Biochemist: The target is a STAS domain-containing protein from unclassified Candidatus Rokubacteria: MPWTLEPGRDAVRLTLSEQVDVVEAADLHRVLTELVHDRRGVAIDMSACAAIDCTTLQLLLAFRHARASGGASTTVTVAPGPVADTLRRLGLQALIGARA

The starting design is an 80-residue minibinder: SEDIAKIRKILASVAFSDDPEEKKKAVEELEKALKSFEDEDVIEFIKAAIKILKDGDLDSDDWVQLFELASTLYARILNQ

The two are predicted to dock like this:
Amino acid sequence: MPWTLEPGRDAVRLTLSEQVDVVEAADLHRVLTELVHDRRGVAIDMSACAAIDCTTLQLLLAFRHARASGGASTTVTVAPGPVADTLRRLGLQALIGARA
Amino acid sequence: SEDIAKIRKILASVAFSDDPEEKKKAVEELEKALKSFEDEDVIEFIKAAIKILKDGDLDSDDWVQLFELASTLYARILNQ
């Protein structure tokens, strides 16, 4: 599994592995669909992720957008490096950090 | 660019929705957006997205396919 899901009392943590590719994207979409209406906050931790494809990034963006439309909190953590650089190149810096 | 952001926001609004009304609205917004763009690659992507959204209930594989098409468009535009 290129991610781990840790449901908690107050929050759900989704931790991405060092490498996340498109092969697992349908399973990721299914997991995110189950979380979209979860009333707990969701924390997406990409700090250990060294590479991510554009398709997976778009799924995460769409997920955050859908939760925000329902008033739900979603945070995304990205370390400095290649993933952050990819977000900048694509004009997606807004994914970095919390957004209402 | 503004073109990509508009398309991305429309698709994001329905990617995790089970509501047929939201899907119908997204199709209408994409059809309206077709009239605003002249780039053939953008037009072709929007037409493909409309066709996929109209064909029925989308499962997770359908959404991944749609976002892969979008990723290809982004790569072309970034190389221009």
């Amino acid at each position: 599994m290129p991610w781990t899901l840790e449901p908690g009392r107050d929050a759900v943590r989704l931790t991405l592995s060092e490498q996340v590719d498109v092969v697992e994207a349908a399973d990721l979409h299914r997991v995110l669909t189950e979380l979209v209406h979860d009333r707990r906050g969701v924390a997406i931790d990409m700090s250990a992720c060294a590479a991510i494809d554009c398709t997976t990034l778009q799924l995460l963006l769409a997920f955050r957008h859908a939760r925000a439309s329902g008033g739900a909190s979603t945070t995304v953590t990205v370390a400095p490096g290649p993933v952050a650089d990819t977000l900048r190149r694509l004009g997606l810096q807004a994914l970095i950090g919390a957004r209402a | 660019s503004e073109d990509i952001a508009k398309i991305r926001k429309i698709l994001a609004s329905v990617a995790f929705s089970d509501d047929p009304e939201e899907k119908k609205k997204a199709v209408e917004e994409l059809e309206k957006a077709l009239k605003s763009f002249e780039d053939e690659d953008v037009i072709e992507f929007i037409k493909a997205a409309i066709k996929i959204l109209k064909d029925g209930d989308l499962d997770s594989d359908d959404w991944v396919q749609l976002f892969e098409l979008a990723s290809t468009l982004y790569a072309r535009i970034l190389n221009q």

Where do they meet?

Structural biologist: On a helical face of the target. Binder helix 4 runs from target A26 and H29 past T55 and Q58 to L90, while the binder's loop residue F16 rests among target H29, L32, T33, A62 and F63. Every structure and verdict here is computed, not measured. Each candidate carries swaps in the binder and is compared with the incumbent, the best design so far.

Biochemist: What happens with A12G, S60Q and E68R?

Structural biologist: A12 touches target A62, S60 lies against A26 and hydrogen-bonds to H29, and E68 meets V22 and T55. The calculation strongly disfavors this candidate. No reliable pose emerges, so I can only suggest that glutamine crowds H29 or glycine loosens helix 1.

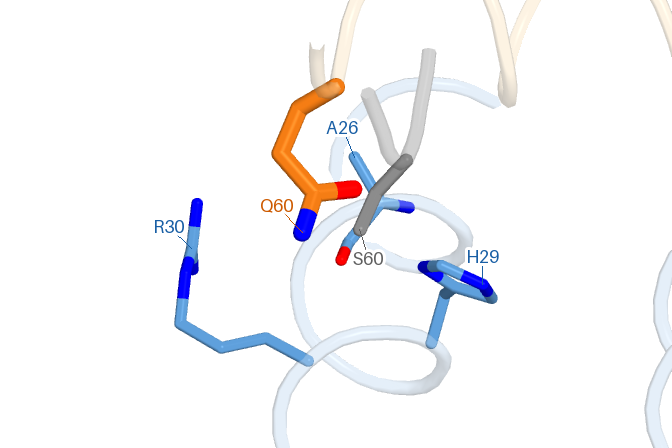
S60Q near target A26, H29 and R30, with the old side chain gray, the new one orange and target residues blue. Here and below, any dashes link polar atoms that lie close in one sampled model; the discussion ignores those that don't recur across predictions.

Biochemist: And S71Y with L78G?

Structural biologist: S71 touches target C54 and hydrogen-bonds to T55 and Q58; L78 leans on L90. The pair is heavily disfavored, again without a trustworthy pose. Tyrosine may be too large for that spot, and glycine gives up a hydrophobic side chain.

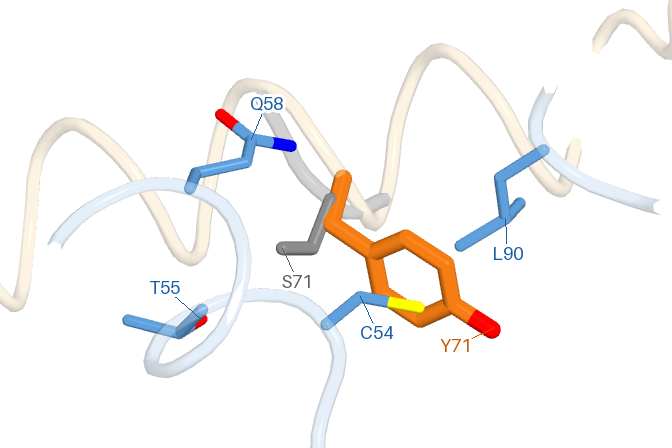
S71Y beside target C54, T55, Q58 and L90.

Biochemist: How about K9Q and A75E?

Structural biologist: Neither original residue touches the target consistently. This candidate is clearly favored and becomes the incumbent. Q9 grazes target H65 and E75 grazes C54, while binder Y74 loses C54. Such faint contacts don't explain the gain.

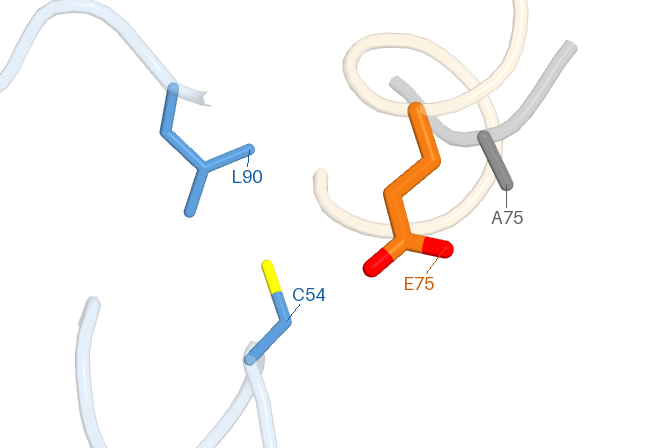
A75E with target C54 and L90.

Biochemist: Now E68P and Y74T?

Structural biologist: E68 contacts target V22 and T55, and Y74 now rests on Q58. The calculation comes down hard against them and finds no convincing pose. Proline lacks the backbone NH a helix needs, so it probably distorts helix 4, though threonine may contribute.

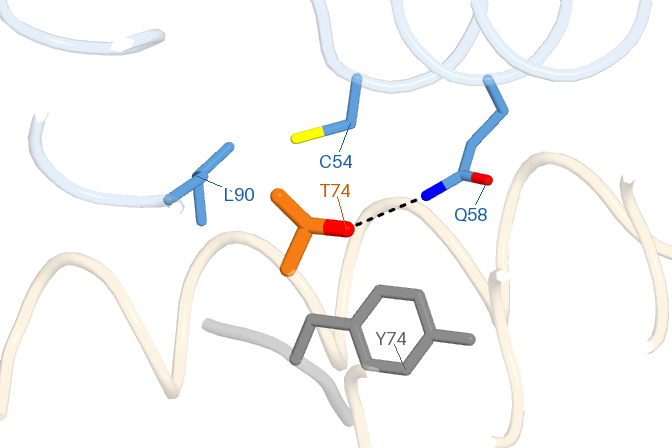
Y74T near target C54, Q58 and L90.

Biochemist: What about F67Y and E68F?

Structural biologist: F67 sits on target Q58 and L59, with E68 still at V22 and T55. This pairing is strongly disfavored. Y67 keeps the same partners, but F68 only brushes T55. Neighboring aromatic rings may fit poorly here.

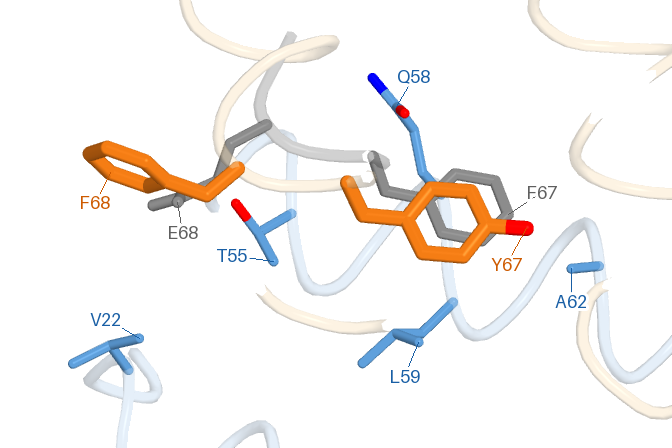
F67Y and E68F facing target V22, T55, Q58, L59 and A62.

Biochemist: Suppose we take Q9Y and S71G.

Structural biologist: Q9 skims target H65, and S71 has its hydrogen bonds to T55 and Q58. The calculation plainly favors the candidate, so both swaps stay. Y9 reaches target L95, G71 just grazes C54 and Q58, and binder F16 leaves A66. Serine's hydrogen bonds appear dispensable; the new aromatic contact or the extra room may outweigh them.

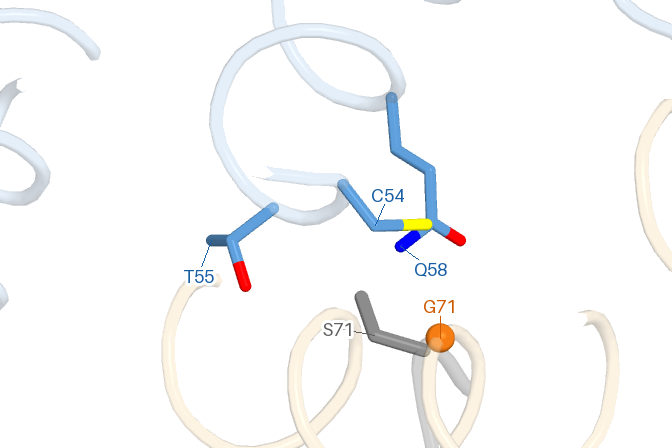
S71G opposite target C54, T55 and Q58.

Biochemist: Then Y9L, F67L and Y74M?

Structural biologist: Y9 lies on target L95, F67 on Q58 and L59, and Y74 on Q58. These are disfavored by a wide margin. M74 keeps Q58, but L9 has no lasting contact, L67 retains only L59, and binder R8 loses L92. Although F16 regains target A66, helix 1 seems less well anchored.

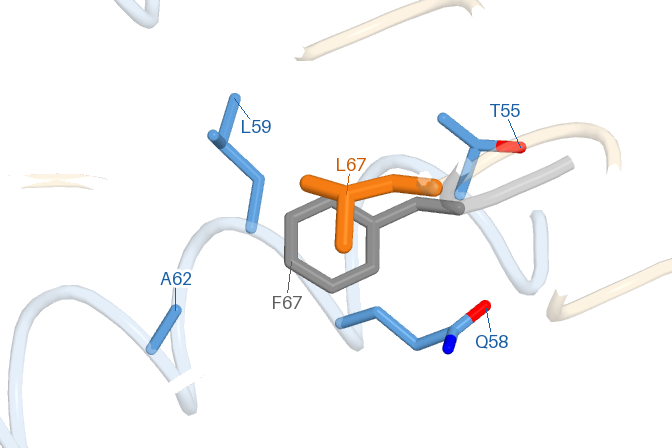
F67L with target T55, Q58, L59 and A62.

Biochemist: Where do R8M and E68R lead?

Structural biologist: R8 rests against target L92 and L95, and E68 against T55. The candidate is clearly disfavored. M8 lies on Q58 instead, and R68 touches V22 and T55. Losing the leucine contacts or reversing the charge at 68 could be responsible.

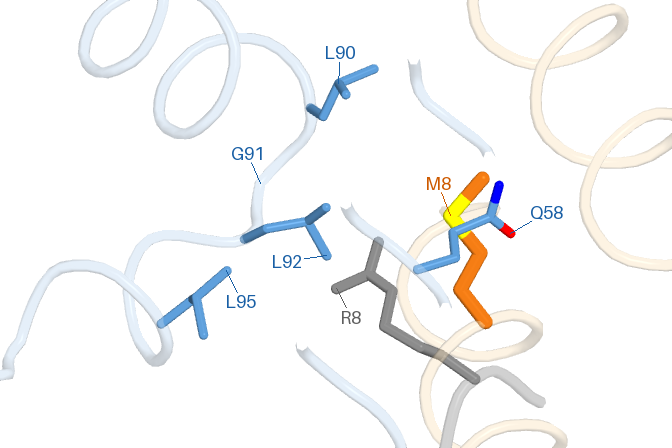
R8M near target Q58, L90, G91, L92 and L95.

Biochemist: And K23I, F67A and Y74L together?

Structural biologist: K23, in helix 2, has no steady target partner. F67 touches target Q58 and L59, and Y74 touches Q58. Clearly favored by the calculation, this becomes the incumbent. I23 stays off the interface, A67 still meets Q58 and L59, and L74 settles among C54, L57 and L90. Binder R8 trades L92 for hydrogen bonds to Q58, and Y9 meets H65. I suspect less bulk lets helix 4 seat better, even though F16 loses target V36 and E75 loses a salt bridge to R89.

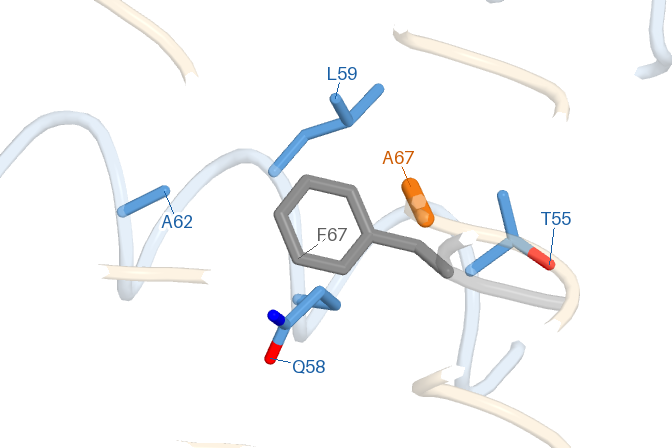
F67A beside target T55, Q58, L59 and A62.

Biochemist: What do E68R and A70L do?

Structural biologist: E68 touches target T55, and A70 touches Q58. The calculation strongly disfavors them. R68 makes only glancing contact with V22 and T55. L70 stays on Q58, but binder R8's hydrogen bonds to that glutamine vanish, perhaps because leucine gets in the way.

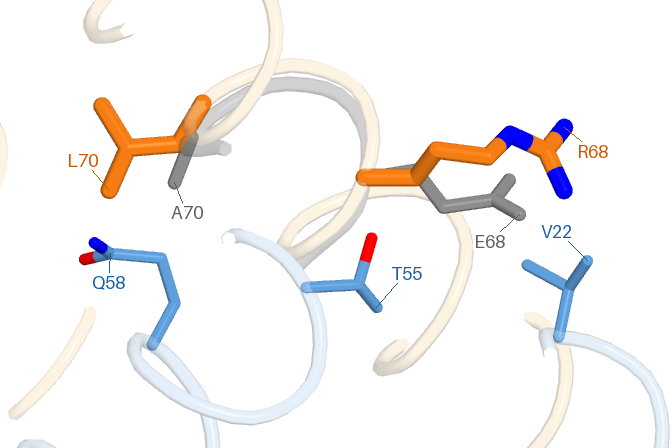
E68R and A70L near target V22, T55 and Q58.

Biochemist: How do A15G and D61E fare?

Structural biologist: The backbone of A15 hydrogen-bonds to target H29, and D61 hardly reaches A26 and R30. The pair is plainly favored and carried forward. G15 keeps the backbone bond, while E61 lies against A26 and forms a salt bridge with R30. Binder R8 adds target L61, and F16 recovers V36. Glutamate's extra methylene probably supplies the reach, though glycine may also ease the loop.

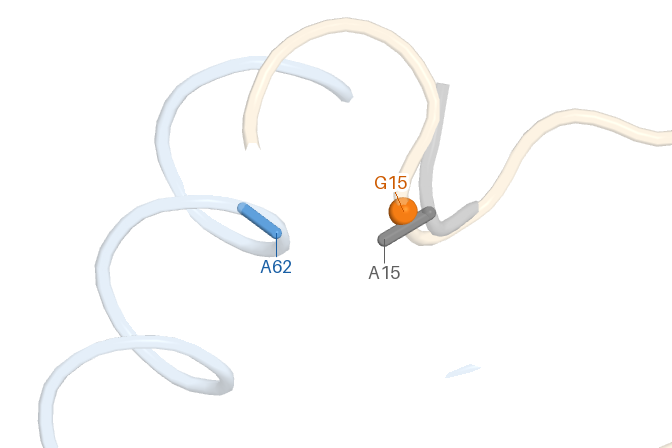
A15G with target A62.

Biochemist: What of R8M with A67F?

Structural biologist: R8 hydrogen-bonds to target Q58 and touches L61; A67 sits on Q58 and L59. This one is heavily disfavored. M8 touches Q58 without hydrogen bonding, and F67 adds T55, but binder Y9 shifts from H65 to L92 and L74 loses L57. The ring may prop the helices apart.

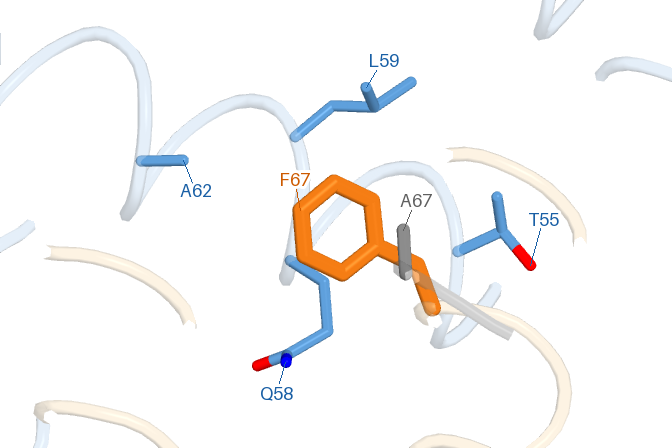
A67F against target T55, Q58, L59 and A62.

Biochemist: And R8E, S60A and E68D?

Structural biologist: R8 holds target Q58 and L61, S60 hydrogen-bonds to H29 beside A26 and R30, and E68 touches T55. The verdict is strongly against this candidate. D68 gains a hydrogen bond to T55, but A60 cannot bond to H29, E8 loses arginine's side-chain bond to Q58, and binder L74 leaves L57. The lost polar contacts probably outweigh the new one.

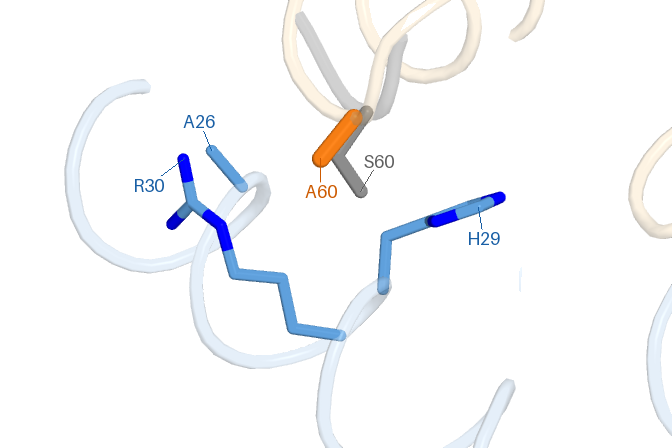
S60A near target A26, H29 and R30.

Biochemist: What about R8K, Y9W and V64I?

Structural biologist: R8 again has target Q58 and L61, Y9 has H65, and V64 covers A25 and A26. Conservative as they look, the swaps are strongly disfavored. K8 keeps only a backbone bond to Q58, W9 moves to L92, I64 adds L59, and binder L74 loses L57. Lysine may not substitute for arginine's guanidinium group, or the bulkier residues may shift the fit.

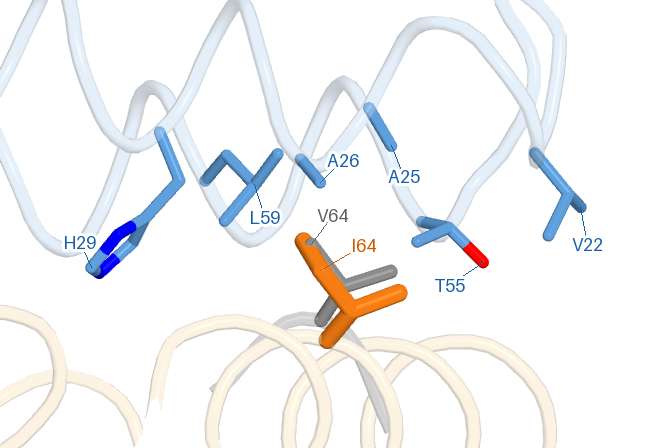
V64I among target V22, A25, A26, H29, T55 and L59.

Biochemist: How does the calculation treat F16Y, E61K and L74S?

Structural biologist: F16 nestles among target H29, L32, T33, V36, A62 and F63. E61 pairs with R30, and L74 touches C54, L57 and L90. The candidate is neither favored nor disfavored, so the incumbent stays. Y16 keeps its neighbors and hydrogen-bonds to the backbone of target L59, while K61 loses the salt bridge and S74 loses L57. Binder R8 exchanges its side-chain bond to Q58 for one to L90's backbone. Gains and losses may cancel.

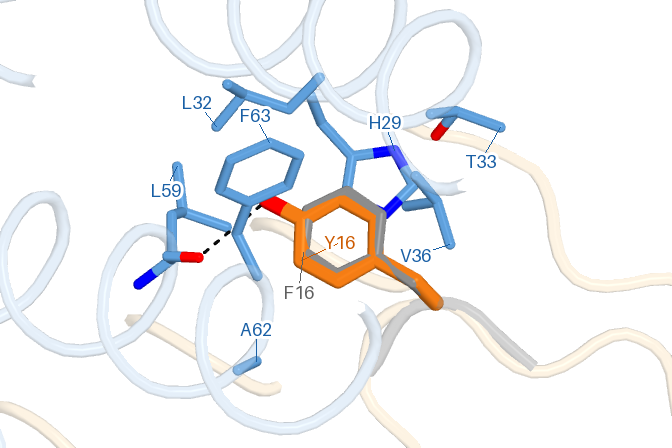
F16Y amid target H29, L32, T33, V36, L59, A62 and F63.

Biochemist: And A67T with L78F?

Structural biologist: A67 touches target Q58 and L59, and L78 lies against T86, R89 and L90. The calculation disfavors them by a large margin. T67 adds T55, while F78 loses T86. Branched threonine may suit the helix poorly, or the ring may fit worse than leucine.

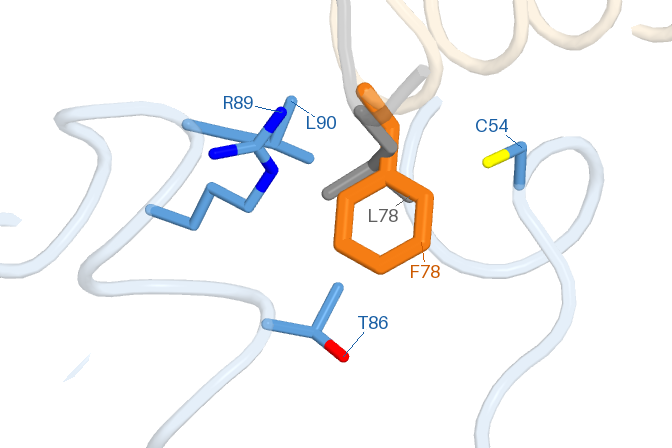
L78F near target C54, T86, R89 and L90.

Biochemist: Which design comes out best overall?

Structural biologist: The incumbent that took on A15G and D61E: SEDIAKIRYILASVGFSDDPEEIKKAVEELEKALKSFEDEDVIEFIKAAIKILKDGDLDSEDWVQLAELAGTLLERILNQ

Relative to the start, it also carries K9Y, K23I, F67A, S71G, Y74L and A75E. The calculation favors it greatly over the starting design and is confident in its interface.

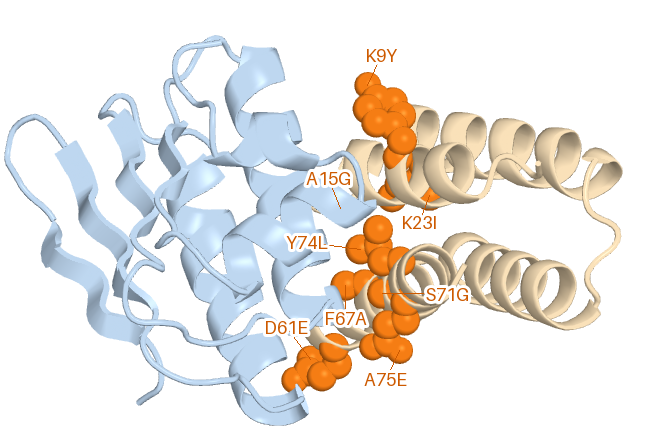
The final complex, with the target pale blue, the binder pale orange and side chains that differ from the start as orange spheres.

Biochemist: So what does this target want from a binder?

Structural biologist: The predictions favor an aromatic residue at binder position 16, in the pocket around target L32 and F63, and leucines at 74 and 78 on the patch around target L90. They favor small residues at 67, 70 and 71, facing the target's C54 to L59 stretch, and compact ones at 12 and 64. The preferred polar contacts are binder R8 to target Q58, S60 and the backbone at 15 to H29, and E61 to R30, with Y9 resting on H65.

They argue against extra bulk along the middle of helix 4, proline within it, and replacing binder R8 or E68. Since the swaps always come in groups, these preferences are inferences, and the candidate that breaks even suggests that positions 61 and 74 have some latitude.